Reading a minibinder interface on a bacterial YtkA-like protein

A phenylalanine sits on a strand of the target, a bacterial YtkA-like domain-containing protein, with both nonpolar and charged side chains nearby. An 82-residue minibinder is modelled against this site. Every structure and binding effect described here is computed, and none is measured.

Target sequence: MYLRSIIAIAGMLVTSCLSPHQTVVTDTGGGTWSESAEIEIPNADTVTPRDLYIVVRYNDSFRDDTLRLTIRTISPDSLVFEESYTLGLPPRRHPAALAEEASVPYRRHVIFPDSGIYRMAFTPAMPVRGVEAIGINQQKSE

Starting binder: MEEISLEEFKELFKKALKRVKSEPVKAFKSDDGNMYGLITKKGDSYPLYLFSAKMPKSMHIPFDEVEDLDEAIELVKEQLEG

Predicted complex (target, then binder):
Amino acid sequence: MYLRSIIAIAGMLVTSCLSPHQTVVTDTGGGTWSESAEIEIPNADTVTPRDLYIVVRYNDSFRDDTLRLTIRTISPDSLVFEESYTLGLPPRRHPAALAEEASVPYRRHVIFPDSGIYRMAFTPAMPVRGVEAIGINQQKSE
Amino acid sequence: MEEISLEEFKELFKKALKRVKSEPVKAFKSDDGNMYGLITKKGDSYPLYLFSAKMPKSMHIPFDEVEDLDEAIELVKEQLEG
């Protein structure tokens, strides 16, 4: 039923492992994050809409309730979609020594029309502490 | 969001529009001016696109295709305001 999406799903074909989604993350360091963090998103399905979620791992050094970002999406042929985005993060829970992971809705019904490697670059608007990793989860819309 | 003329949209995105094969119908600008939405027509359906105001290699993002224009406007509104 979903054979056209197989390349977007890391090649898994077992039913319990055949999820039409993909998560890609990158580390943002152990201290202050101020530089661009980039992920690569392999894409072969150029027609199926995807819902994108920003995935963030953050610890108790993160003191704000939002994370302001510049997000660049770069196509395989080097075209750029750039936006400013304010990401709302839920309050941390116990224990304070552990990081939390949030999956925050970013954009719905996105189609990546080119096959190849898309890149997404996340740059904080100002230096930030407490963010350990950032990335994208994509799921088929509906 | 604010509807803008197709003439204004085409002037801003001349190069990027060459990659769009469907005919433009309506264009919209986000309140902060950083994103634009374009509704096009292809047969009985309306392919929908987002454009970034960033230059010079602006990229369009196709994000849906629906058969009803009012639904298309609401989807663009969600993208530009959500």

That phenylalanine is target F81, initially contacted by binder M35, L50, S52, M59 and I61. Below, residues belong to the binder unless marked as the target's. Each round modifies the best design so far and is compared with it, and only improvements carry forward.

Q: What do the loop substitutions D44→N + M59→P + H60→P do?

A: They are predicted to weaken binding, and no reliable pose emerges. D44 and H60 have no steady contacts, but M59 lies against target T73, S75, L79, V80 and F81 and shares a backbone hydrogen bond with target V80. Proline lacks a backbone NH and could disrupt that pairing, though its effect is not isolated.

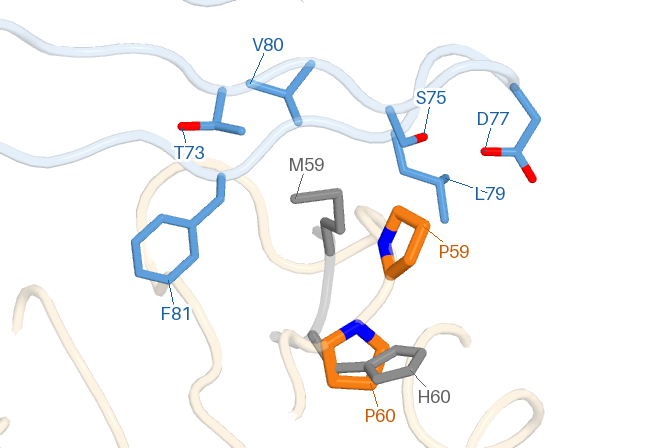
M59→P + H60→P overlaid on the earlier pose, with old side chains gray, new ones orange and target residues, including L79, V80 and F81, blue. Throughout, dashed lines are the polar contacts of just the one model drawn; some don't hold up in repeat predictions, and the text doesn't count them.

Q: How does I61→A, in strand 4, fare?

A: It is a predicted loss, with an uncertain pose. Isoleucine rests against target F81, and alanine is probably too short to replace that nonpolar contact.

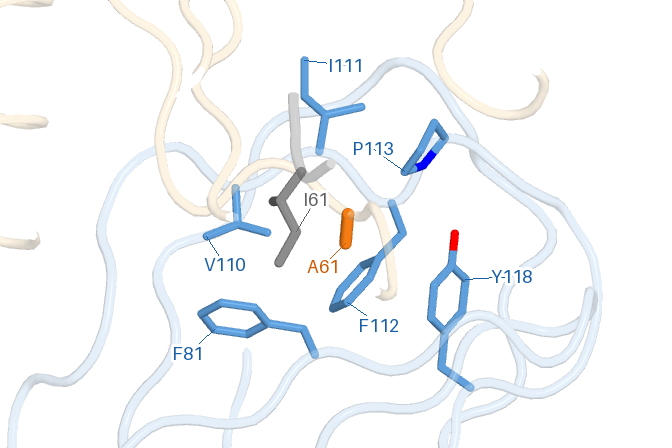
I61→A beside target F81 and V110.

Q: What about S58→P + F63→K, in a loop and strand 4?

A: The modelled interaction gets weaker. S58 only grazes target L79 and V80, as F63 does target R108 through I111. With the variant's placement unresolved, contacts do not explain the loss.

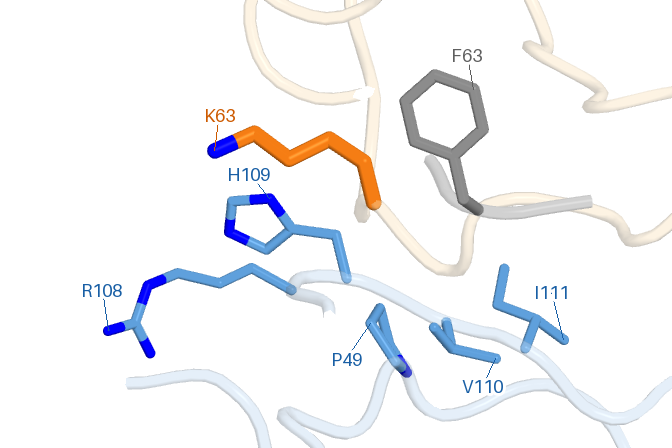
F63→K overlaid on the earlier pose near target H109 and V110.

Q: What follows from M35→L, in strand 2?

A: A predicted gain follows, and L35 is kept. Methionine touches target F81 and R107, whereas leucine keeps only the phenylalanine contact, and I61 now also reaches target V110. The less flexible leucine may fit the ring better.

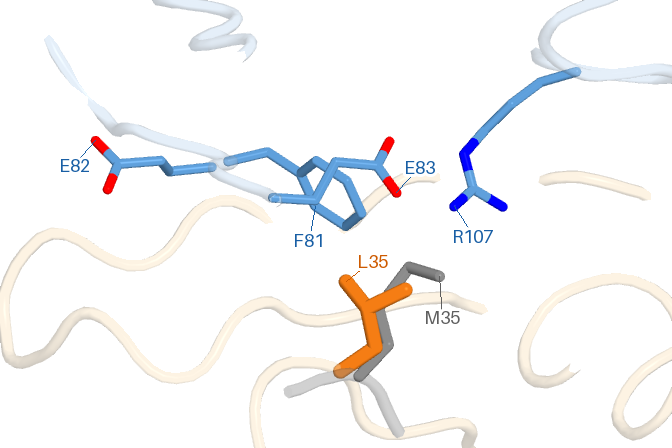
M35→L beside target F81 and R107.

Q: How do the strand substitutions L35→E + F63→R compare?

A: They are predicted to destabilize the complex greatly, leaving no dependable pose. F63 has only marginal contacts, while L35 covers target F81, where burying a charge would probably be costly. Either substitution may contribute.

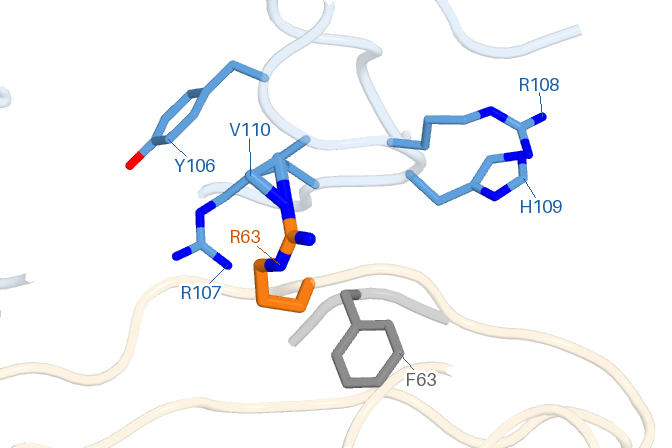
F63→R near target R108, H109 and V110.

Q: What happens with P62→Q, in strand 4?

A: The variant is less likely to bind, by the model, and cannot be placed reliably. P62 pairs its backbone with target I111 and touches target I111 and P113. Its ring may hold the strand in a suitable shape.

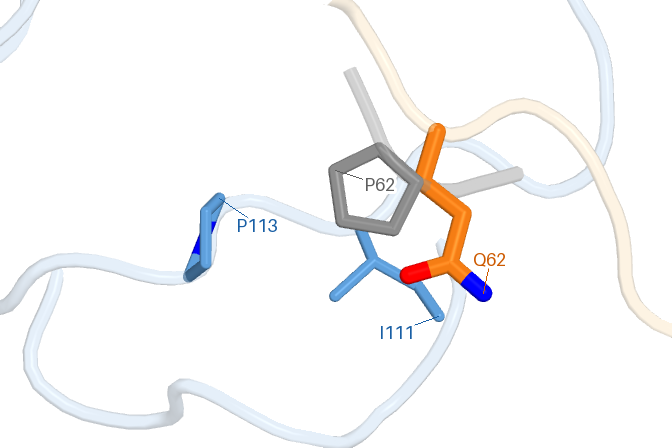
P62→Q beside target I111 and P113.

Q: What comes of L35→E + F51→K + F63→L, all in strands?

A: The predicted loss is large, and the pose is unsettled. L35 sits against target F81, while both replaced phenylalanines merely brush the target. The new charges could disturb the interface or the binder's own fold.

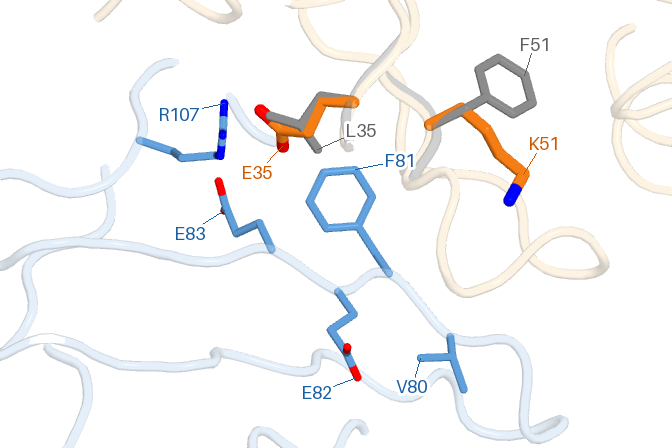
L35→E + F51→K overlaid on the earlier pose near target F81 and R107.

Q: And L35→S alone?

A: It is predicted to weaken binding sharply. No trustworthy pose results, but this round isolates position 35. Small, polar serine presumably cannot cover target F81 as leucine or methionine does, and a need for nonpolar contact fits both glutamate variants too.

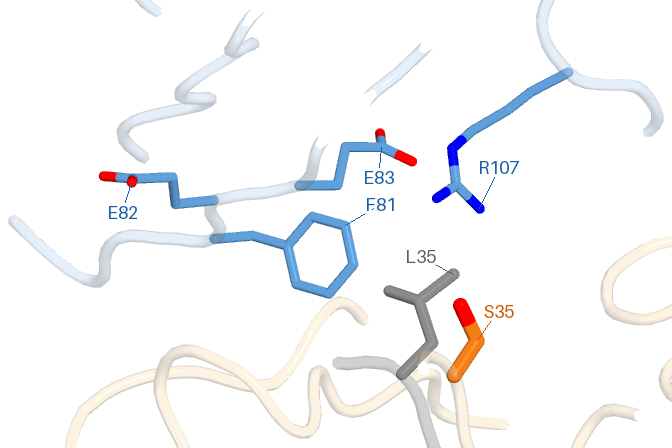
L35→S beside target F81 and R107.

Q: What is the effect of K54→N + K57→I + F63→T, in a loop and strand 4?

A: The modelled interaction gets much weaker. Beforehand, K54 forms a salt bridge with target E82, and K57 pairs its backbone with target V80. Removing the charge pair may matter, but the new pose is uncertain and the effects cannot be separated.

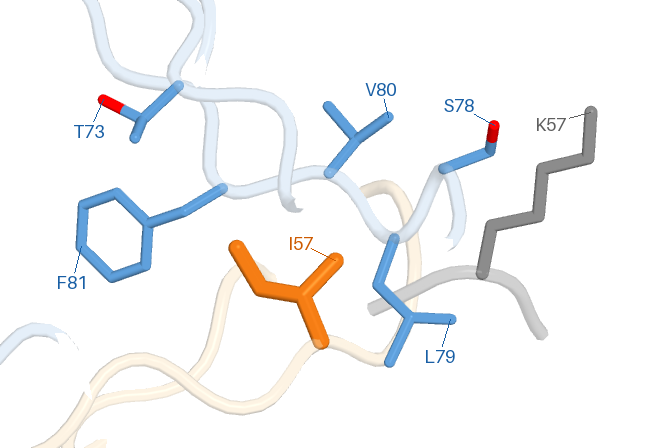
K57→I overlaid on the earlier pose near target L79 and V80.

Q: How does R19→N + M59→F + F63→Y turn out?

A: This design is far less likely to bind, by the model, and has no clear placement. R19, in helix 2, forms salt bridges with target D77 and D114, which neutral asparagine cannot do. Reshaping the broad contact at position 59 may also contribute.

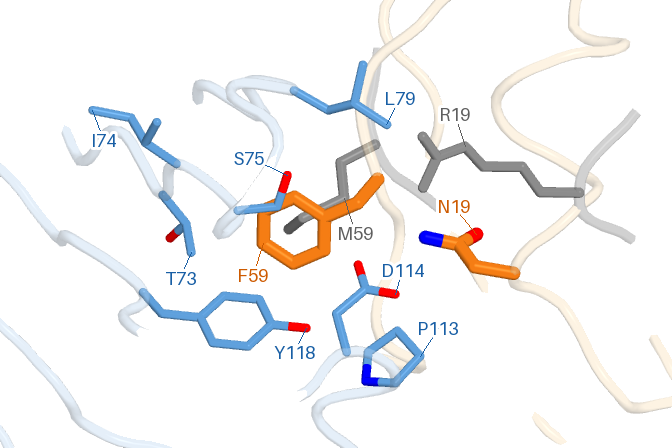
M59→F + R19→N near target L79, D114 and Y118.

Q: What does L50→Q + F51→M + M59→W do?

A: It brings a large predicted loss, without a credible pose. L50, in strand 3, lies against target F81 and R107. Polar glutamine may suit that spot poorly, and tryptophan may crowd the space M59 fills, but neither is tested alone.

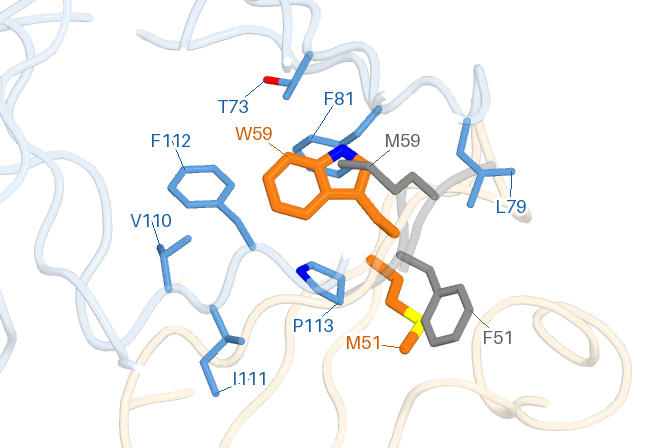
M59→W + F51→M near target L79 and F81.

Q: What about K57→G + I61→N?

A: The pair is predicted to destabilize the complex severely, and its new contacts are unknown. I61 touches target F81 and V110, so asparagine probably sacrifices nonpolar packing, as alanine seems to. Glycine might also loosen the backbone pairing with target V80.

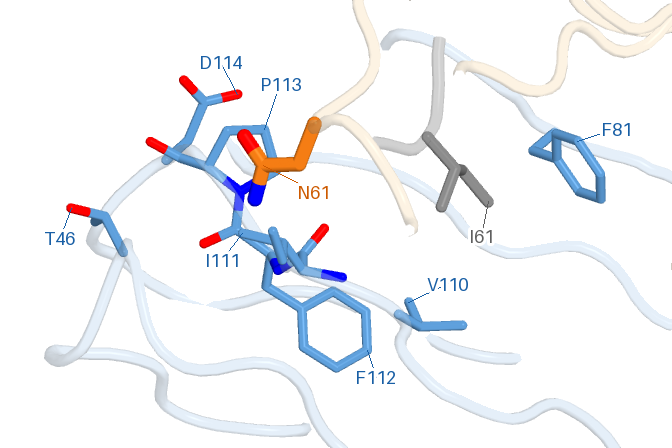
I61→N overlaid on the earlier pose near target F81 and V110.

Q: How does M55→T + G82→Q, in a loop and at the C-terminus, fare?

A: It gives a large predicted gain, and both substitutions carry forward. Neither old residue has a steady contact, whereas T55 meets target V80 and Q82 meets target R107. The F63 backbone gains a hydrogen bond to target H109, while E78 loses its salt bridge with target R108. A wider interface may explain the gain, though neither substitution can be credited alone.

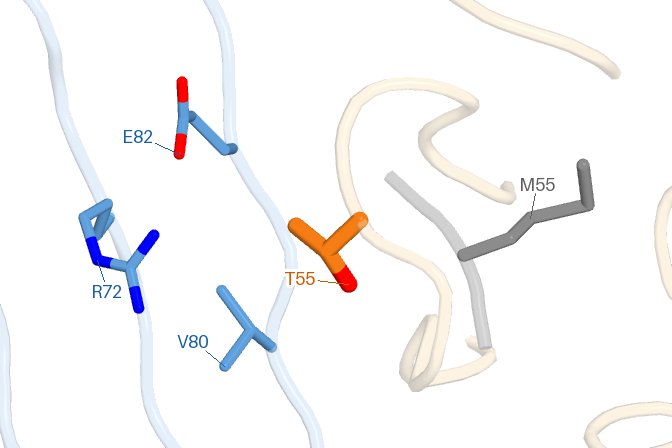
M55→T near target V80 and E82, with the old binder overlaid on the new pose.

Q: What happens when Q82→Y follows?

A: The modelled interaction gets weaker, so Q82 stays. Tyrosine still touches target R107, adds target Y85 and Y106, and hydrogen-bonds to the latter's backbone. T55 also gains contacts, while S52 stops packing against target E82. These changes do not explain the loss: more contact need not mean better predicted binding.

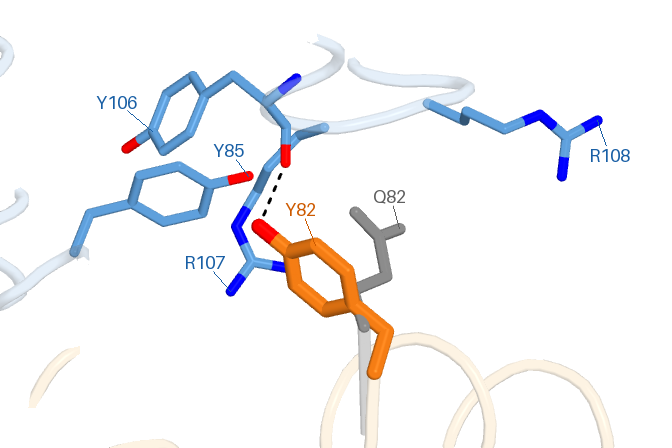
Q82→Y beside target Y85, Y106 and R107.

Q: What results from M59→R + I61→G + F63→I?

A: Binding is predicted to weaken greatly. M59's broad contact, which now includes target Y118, gives way to an arginine that only skims target F81 and P113. G61 loses the packing against target F81 and V110, and the backbone bonds from positions 57, 59 and 63 disappear. Stripping the nonpolar centre is the likely cause, despite new hydrogen bonds from T55.

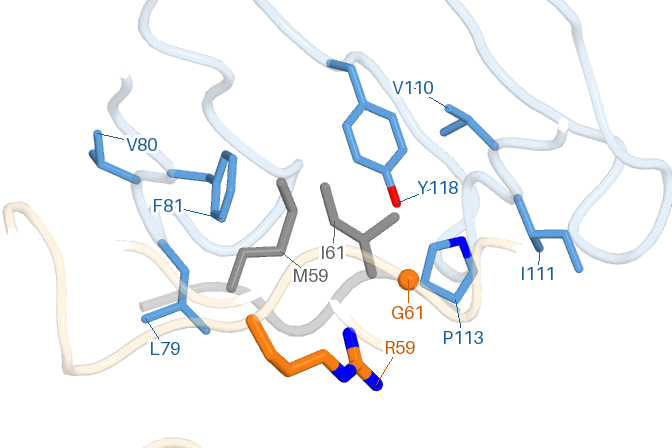
M59→R + I61→G near target F81, V110 and P113.

Q: How does S52→M + M59→F compare?

A: It is much less likely to bind, by the model, and its pose is unresolved. S52, in strand 3, touches target F81 and hydrogen-bonds to the backbone of target E82. Methionine is bulkier and lacks the hydroxyl, which may hurt, though F59 could share the blame.

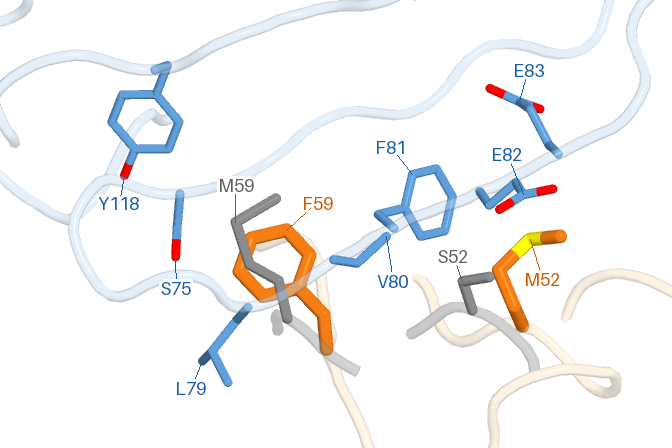
M59→F + S52→M near target V80, F81 and E82.

Q: What do the loop substitutions S58→G + M59→Y + H60→P do?

A: They are predicted to stabilize the complex and are all kept. Y59 retains methionine's contacts, G58 remains marginal, and P60 has no steady partner. T55 gains hydrogen bonds to the backbone of target V80 and E82, while K57 and F63 lose their backbone bonds. Glycine and proline may reshape the loop around tyrosine. P60 and other aromatics at 59 also appear in losing combinations, so context may matter.

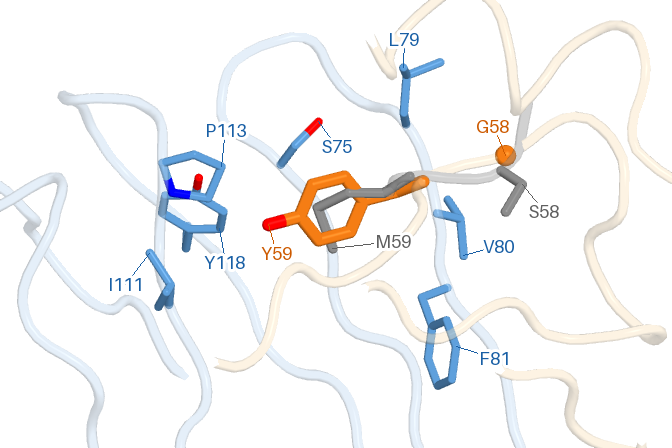
M59→Y + S58→G near target L79, F81 and Y118.

The best design overall carries M35→L + M55→T + S58→G + M59→Y + H60→P + G82→Q, a large predicted gain over the start, and its interface is modelled with confidence.

Final binder: MEEISLEEFKELFKKALKRVKSEPVKAFKSDDGNLYGLITKKGDSYPLYLFSAKTPKGYPIPFDEVEDLDEAIELVKEQLEQ

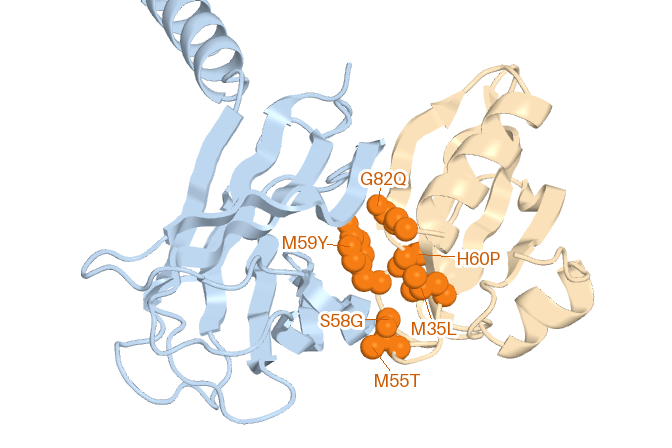
The final complex, with the target pale blue, the binder pale orange and side chains that differ from the start as orange spheres.

The predictions favor nonpolar cover around target F81. Leucine at 35 and isoleucine at 61 have the clearest support, joined by L50, a small S52, and methionine at 59 or tyrosine flanked by G58 and P60. They also favor backbone pairing from position 59 to target V80 and from proline at 62 to target I111.

Around that centre, the favored design uses polar side chains. R19 and E78 form salt bridges with target D77 and R108, respectively. K54 hydrogen-bonds to target S84, T55 to target V80 and E82, D64 to target H109, Q79 to target R107 and R108, and Q82 to target Y106. The predictions argue against polar or tiny residues at 35 and 61, glutamine at 62 and tyrosine at 82. Every variant replacing F63 also loses, though always alongside other substitutions, so keeping it is the cautious choice.